How does a binder grip a surface where nonpolar helices lie beside loops bearing aspartates and a histidine? It must cover hydrocarbon without stranding polar groups away from water. That is the problem posed by this site on a STAS domain-containing protein from Gammaproteobacteria. Structures and effects here are computed, not measured: each outcome comes from comparing predicted interfaces.

The target sequence: MLEIKQNGAVLQFVGELNCHTVVAHWPFKLLATMPKQAVFDLGGLLHVDTAGLAWLIQQLAKAQQLGISLKFQQMPEQLRSLANVSDVLALLPTD

The starting binder, a helical minibinder of 89 residues: SDEELEKKFKKFVKFVKKEIEEDKKKKGLSRKEIKIELKIKFPAFLAIIRYQLKNKGFSEKEIKEKLKMLKELFKEIEDELVEEILKNQ

The two are predicted to dock like this:
Amino acid sequence: MLEIKQNGAVLQFVGELNCHTVVAHWPFKLLATMPKQAVFDLGGLLHVDTAGLAWLIQQLAKAQQLGISLKFQQMPEQLRSLANVSDVLALLPTD
Amino acid sequence: SDEELEKKFKKFVKFVKKEIEEDKKKKGLSRKEIKIELKIKFPAFLAIIRYQLKNKGFSEKEIKEKLKMLKELFKEIEDELVEEILKNQ
């Protein structure tokens, strides 16, 4: 189960971001309608798998194409560990 | 370097095997379902690698060749990986 709630320039992610839940958000059309400074609040993510991480990375690439400054906030430790093992932690736009 | 990418591929295989084995333990997975998870997770790995390579300044031609190498490596081990996951107790 994954829920994405918009609160202005912030998208709040709640639940699981994995190979099963990410499919419903492919393509992620909401990103193109976001302000030029957007935030993903990841604090409600209970679990993220490799497909979920790749999805987040694709949103970063898309945001660059659209001229949107995208930041990640409240990254759960489980997601940080996954990003570290995947050698992309330093590339993520965290505080 | 190609050696570095092969190391990343081996880490990917180990980590994804663990992820799918955990899914199997929680809810049971058939052979078909394991194959489906792999067919989603491997392109996800390629997307991660592509992002890393672009940030290091590799050309699109170089990236294409490196991803092709990874696709061949995955093709070589995919069936064995599925069987290893199925044998999990």

Every mutation is in the binder, and each mutant is built from, and compared with, the best design so far.

We begin with lysine 41 to serine. This lysine, in the binder's second helix, lies against target Cys19 and forms a salt bridge with Asp49. The mutant ranks lower, and the starting design stands. No reliable complex emerges, perhaps because serine is too short to reach across the interface.

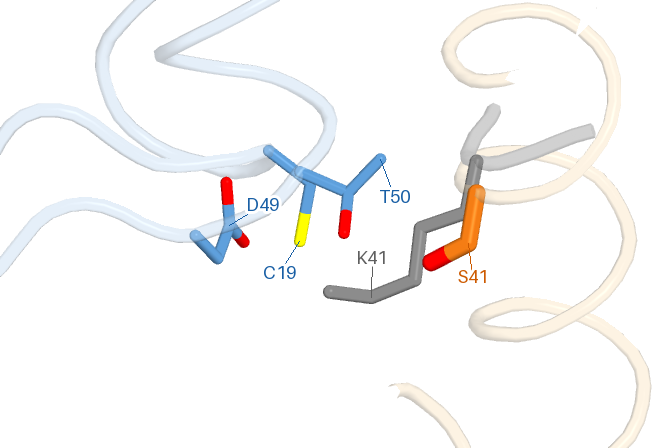
Lysine 41 to serine near target Cys19, Asp49 and Thr50, with the old side chain gray, the new one orange and target residues blue. Here and below, any dashes link polar atoms that lie close in one sampled model; only those that persist from model to model count as bonds in the text.

Next comes lysine 27 to arginine, in the first helix, where the lysine hydrogen-bonds to target His20. The mutation is predicted to be advantageous and is kept. Arginine rests against the histidine instead, and its broad, flat guanidinium group may cover the ring better.

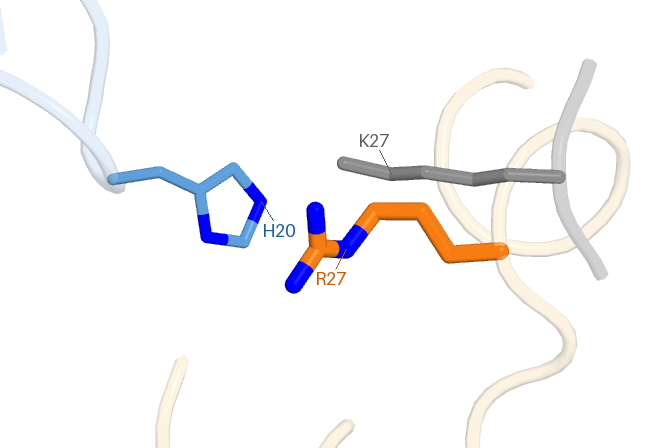
Lysine 27 to arginine beside target His20.

Phenylalanine 45 to glutamine alters a second-helix residue with no lasting target contact. Predicted binding is stronger, so this too carries forward. Glutamine only grazes target Thr50, but binder Phe12 now meets Ser86, and binder Glu19 settles against Thr50. Removing the ring may let its neighbours seat better.

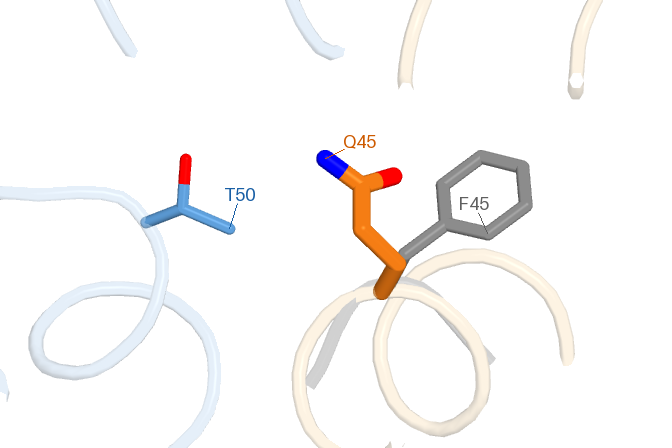
Phenylalanine 45 to glutamine near target Thr50.

One mutant combines glutamate 19 to isoleucine, isoleucine 40 to valine and isoleucine 48 to valine. The glutamate, in the first helix, hydrogen-bonds to target Thr50; the second-helix isoleucines touch Cys19 and the Leu53, Ala54 and Ile57 patch, respectively. The mutant ranks far lower and is dropped. It has no dependable binding geometry, and we cannot assign the loss to any single mutation.

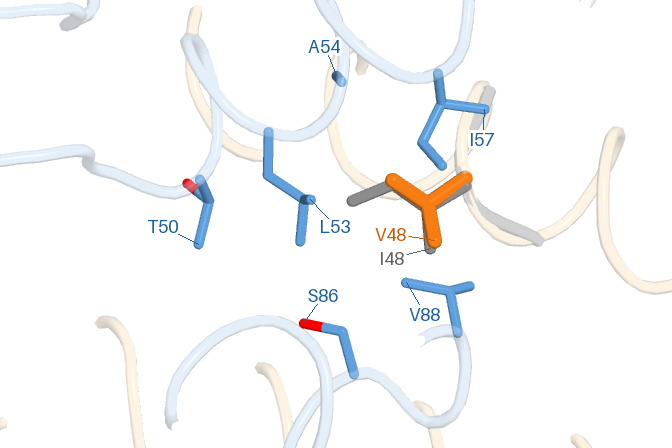
Isoleucine 48 to valine among target Leu53, Ala54, Ile57 and Val88.

Aspartate 23 to serine changes a first-helix residue that hydrogen-bonds to target His20. Predicted binding is much weaker, so aspartate stays. Serine makes no steady contact, and although binder Arg27 picks up a hydrogen bond to His20, that apparently cannot replace the carboxylate's.

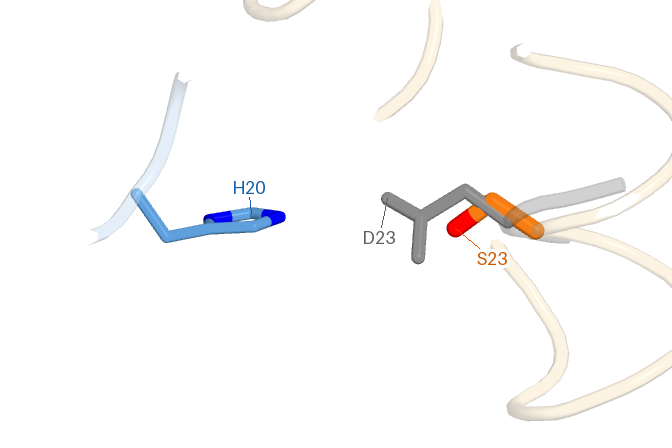
Aspartate 23 to serine beside target His20.

Aspartate 79 to glutamate lies in the third helix, where the aspartate has no regular partner on the target. It is predicted to be tolerated, without gain, and is not adopted. Glutamate finds no partner either, as we might expect for a conservative swap outside the interface.

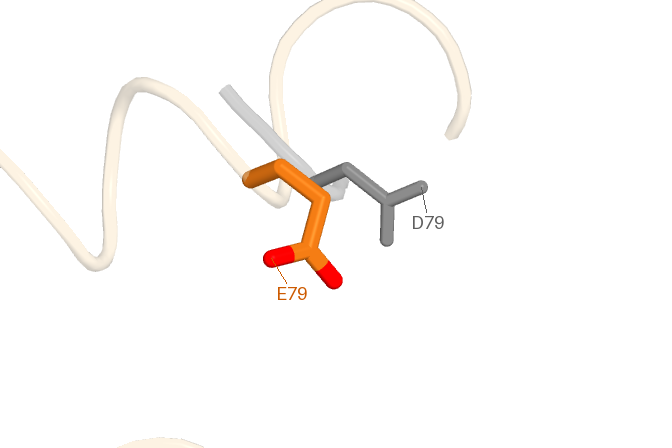
Aspartate 79 to glutamate, with no target residue close enough to draw.

Consider alanine 44 to valine, in the second helix. The alanine sits against target Thr50 and Ala51. The mutation is predicted to be highly damaging and is discarded. No convincing complex forms; the helices probably approach too closely here to admit a branched side chain.

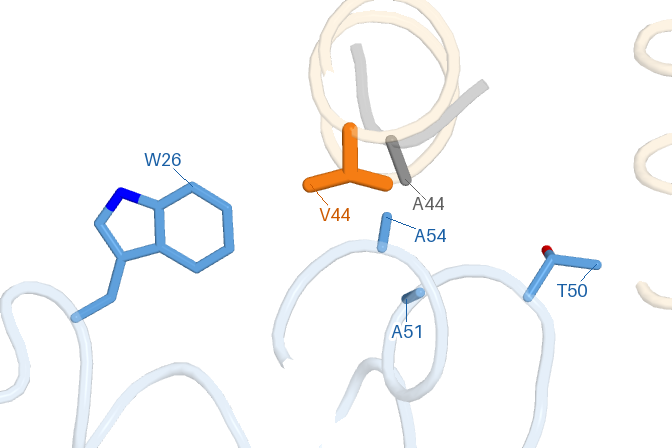
Alanine 44 to valine near target Trp26, Thr50, Ala51 and Ala54.

Farther along that helix is tyrosine 51 to glutamate. The tyrosine covers target Ile57 and Leu91 and hydrogen-bonds to the Leu91 backbone. This mutant ranks much lower, and tyrosine remains. Glutamate keeps only the Ile57 contact, so the likely costs are losing Leu91 and placing a charge against hydrocarbon.

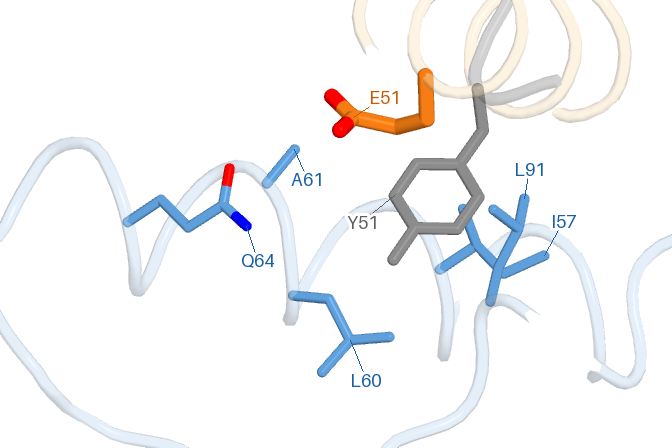
Tyrosine 51 to glutamate near target Ile57, Leu60 and Leu91.

Now take glutamate 19 to methionine. The glutamate lies close to target Asp49, a like charge, while hydrogen-bonding to Thr50, including its backbone. Predicted binding is far weaker, and the mutant is set aside. It yields no trustworthy complex, suggesting that the hydrogen bonds outweigh any repulsion.

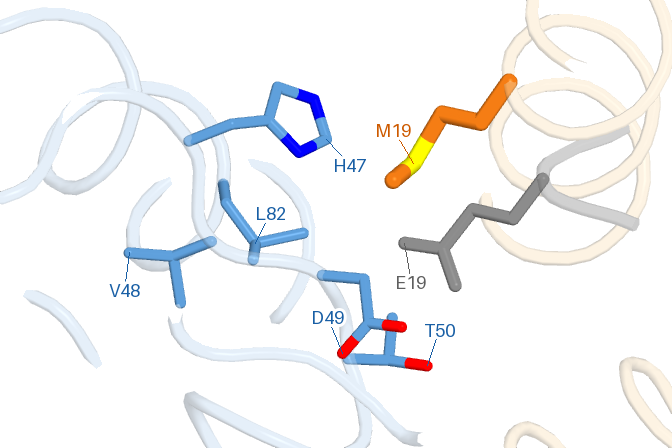
Glutamate 19 to methionine near target Asp49, Thr50 and Leu82.

Glutamate 19 to leucine puts a branched hydrocarbon in place of that same partner of target Asp49 and Thr50. It also ranks far lower and is dropped. Again the binder finds no definite placement, plausibly because leucine cannot accept hydrogen bonds from Thr50.

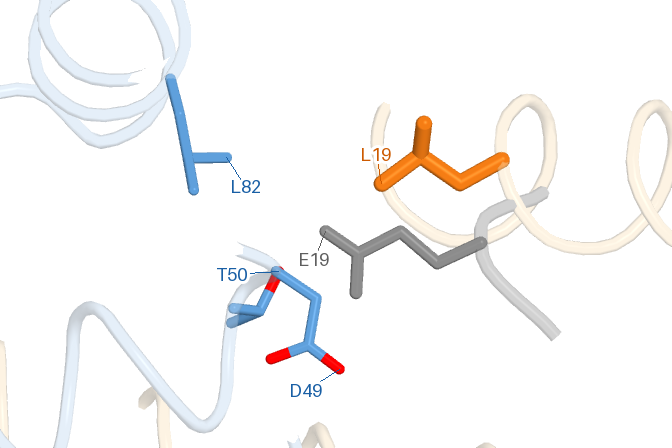
Glutamate 19 to leucine near target Asp49, Thr50 and Leu82.

Lysine 41 to valine revisits the residue spanning target Cys19 and Asp49. The mutation is predicted to be severely damaging and is not retained. The complex is poorly defined. Like serine, valine is short, which points to reach as a requirement.

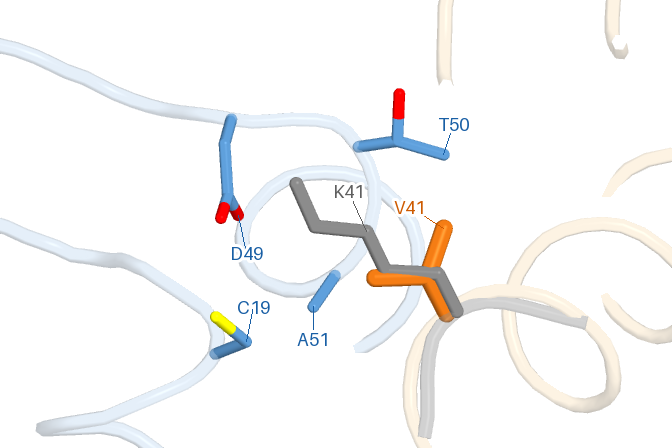
Lysine 41 to valine near target Cys19, Asp49, Thr50 and Ala51.

With phenylalanine 15 to isoleucine, we change a first-helix ring that touches target Leu82 and Val85. The mutant ranks higher and becomes the best design so far. Isoleucine keeps only Val85, but binder Lys11 gains a hydrogen bond to that residue's backbone, and binder Ala47 reaches Gln58. Some other contacts lapse, so the gain may reflect a reseating of the binder around a smaller side chain.

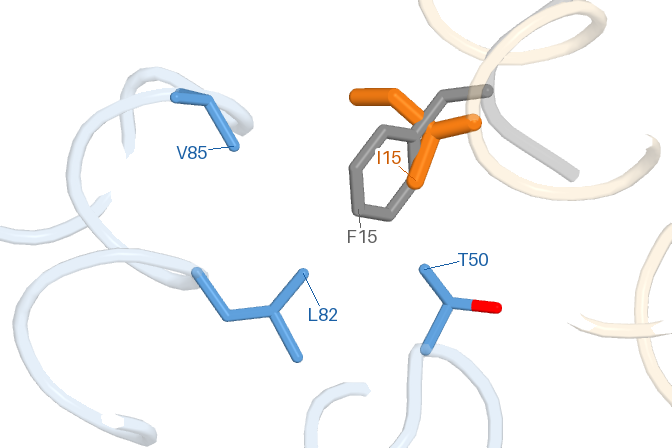
Phenylalanine 15 to isoleucine near target Thr50, Leu82 and Val85.

Glutamine 52 to lysine affects a second-helix residue that touches target Val88 and hydrogen-bonds to the backbone of Ser86 and Asp87. Predicted binding is essentially unchanged, and glutamine stays. Lysine retains Val88 and trades the hydrogen bonds for a salt bridge with Asp87, apparently an even exchange.

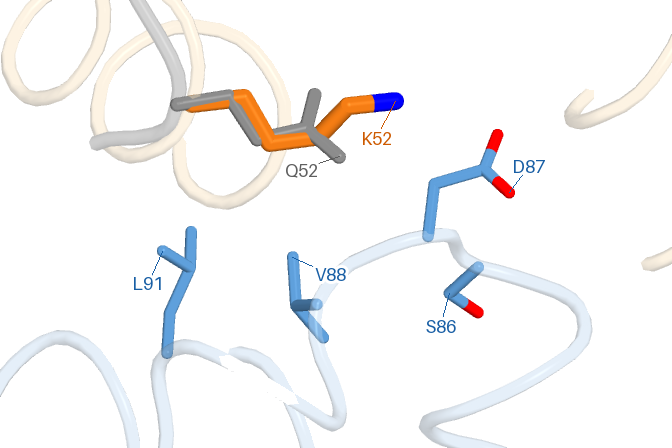
Glutamine 52 to lysine near target Ser86, Asp87 and Val88.

Lysine 41 to leucine again replaces the side chain that touches target Cys19 and pairs with Asp49. It is predicted to be advantageous and carries forward. Leucine fits against Cys19, Thr50 and Ala51, while binder Ala44 and Gln45 close onto Thr50. The salt bridge is thus dispensable: what serine and valine probably lack is the length to fill this space.

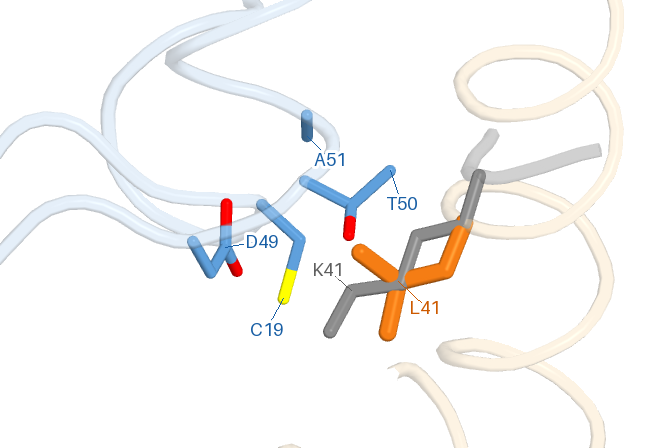
Lysine 41 to leucine near target Cys19, Asp49, Thr50 and Ala51.

Glutamate 19 to tyrosine exchanges the carboxylate bonded to target Thr50 for a phenol. Predicted binding is much weaker, so glutamate remains. Tyrosine touches His47, Asp49 and Leu82 and hydrogen-bonds to Gln78 and the Val48 backbone, but it abandons Thr50, as does the hydrogen bond from binder Gln45. New contacts seem not to compensate for those particular bonds.

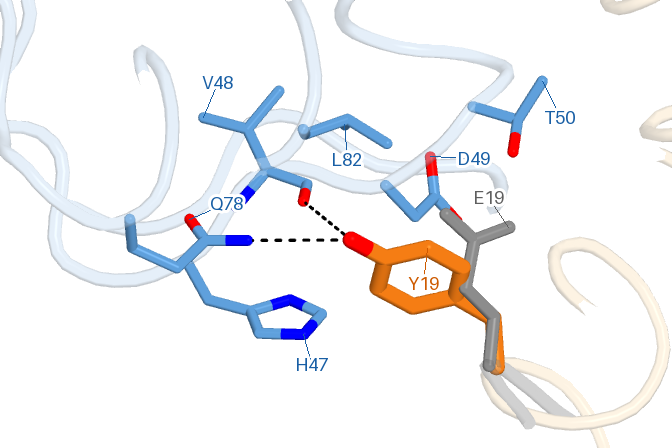
Glutamate 19 to tyrosine near target His47, Val48, Asp49, Thr50, Gln78 and Leu82.

Another mutant joins phenylalanine 12 to serine, glutamate 19 to histidine and isoleucine 40 to tryptophan. The old residues contact target Ser86, Asp49 with Thr50, and Cys19, respectively. The combination ranks far lower and is rejected. Tryptophan extends from Cys19 to Val22 and Val23, but serine loses contact, histidine keeps only Asp49, and binder Asp23 and Arg27 lose their hold on His20. The result fits a need for Glu19 without isolating it.

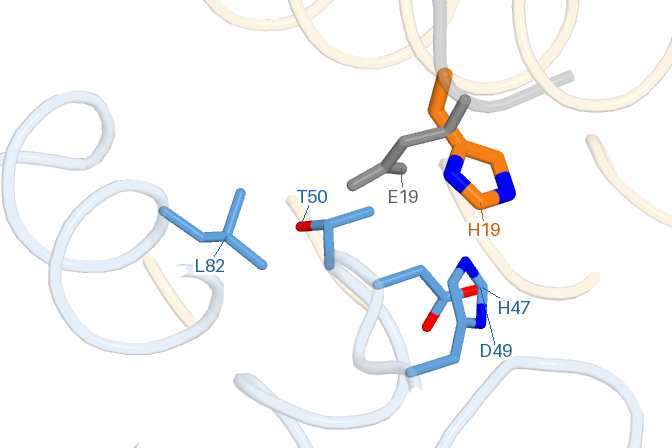
Glutamate 19 to histidine near target His47, Asp49, Thr50 and Leu82.

Isoleucine 48 to lysine changes a residue nestled among target Leu53, Ala54, Ile57 and Val88. It is predicted to be very damaging and is dropped. No credible complex results, presumably because burying a charge in this nonpolar patch is costly.

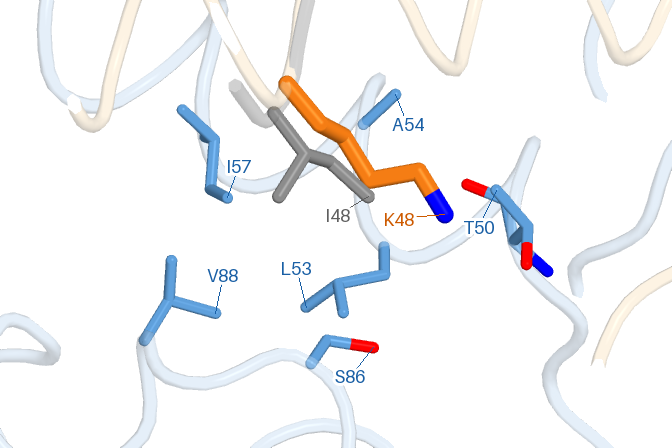
Isoleucine 48 to lysine, laid onto the earlier design's pose, among target Leu53, Ala54, Ile57 and Val88.

Now combine lysine 8 to isoleucine, alanine 47 to isoleucine and glutamine 52 to methionine. The first-helix lysine pairs with target Asp87, the second-helix alanine brushes Ala54, and the glutamine touches Val88 and bonds to the Ser86 backbone. Predicted binding is stronger, and all three are kept. Binder Ile8 makes no steady contact, Ile47 reaches Trp26 and Ala54, and Met52 lies against Asp87. Broader nonpolar packing may outweigh the lost polar contacts, though no mutation can be credited alone.

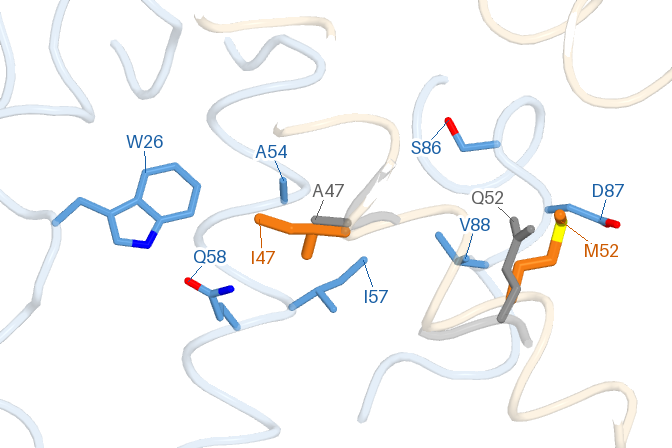
Glutamine 52 to methionine and alanine 47 to isoleucine near target Trp26, Ala54, Asp87 and Val88.

This mutant is the best overall, ranking far higher than the start, with a confidently predicted interface. It carries Ile8, Ile15, Arg27, Leu41, Gln45, Ile47 and Met52.

Its sequence: SDEELEKIFKKFVKIVKKEIEEDKKKRGLSRKEIKIELKILFPAQLIIIRYMLKNKGFSEKEIKEKLKMLKELFKEIEDELVEEILKNQ

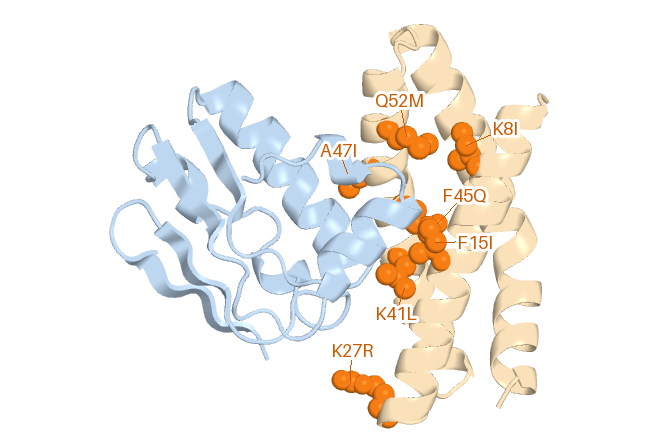
The whole final complex, with the target pale blue, the binder pale orange and side chains that differ from the start as orange spheres.

What does this target want? The predictions favor a nonpolar face on the binder's second helix: leucine at 41 against target Cys19, Thr50 and Ala51, a small alanine at 44, isoleucine at 48 in the patch around Leu53 and Ile57, and tyrosine at 51 over Leu91. Isoleucine at 47 and methionine at 52 have support only as part of a combination.

From the first helix, they favor precise polar contacts: Glu19 bonded to target Thr50 despite the neighbouring Asp49, and Asp23 and Arg27 engaging His20. Isoleucine at 15 and glutamine at 45 are each preferred to phenylalanine. The changes to avoid, on these predictions, are short side chains at 41, added bulk at 44, charge at 48 or 51, and giving up the carboxylates at 19 and 23.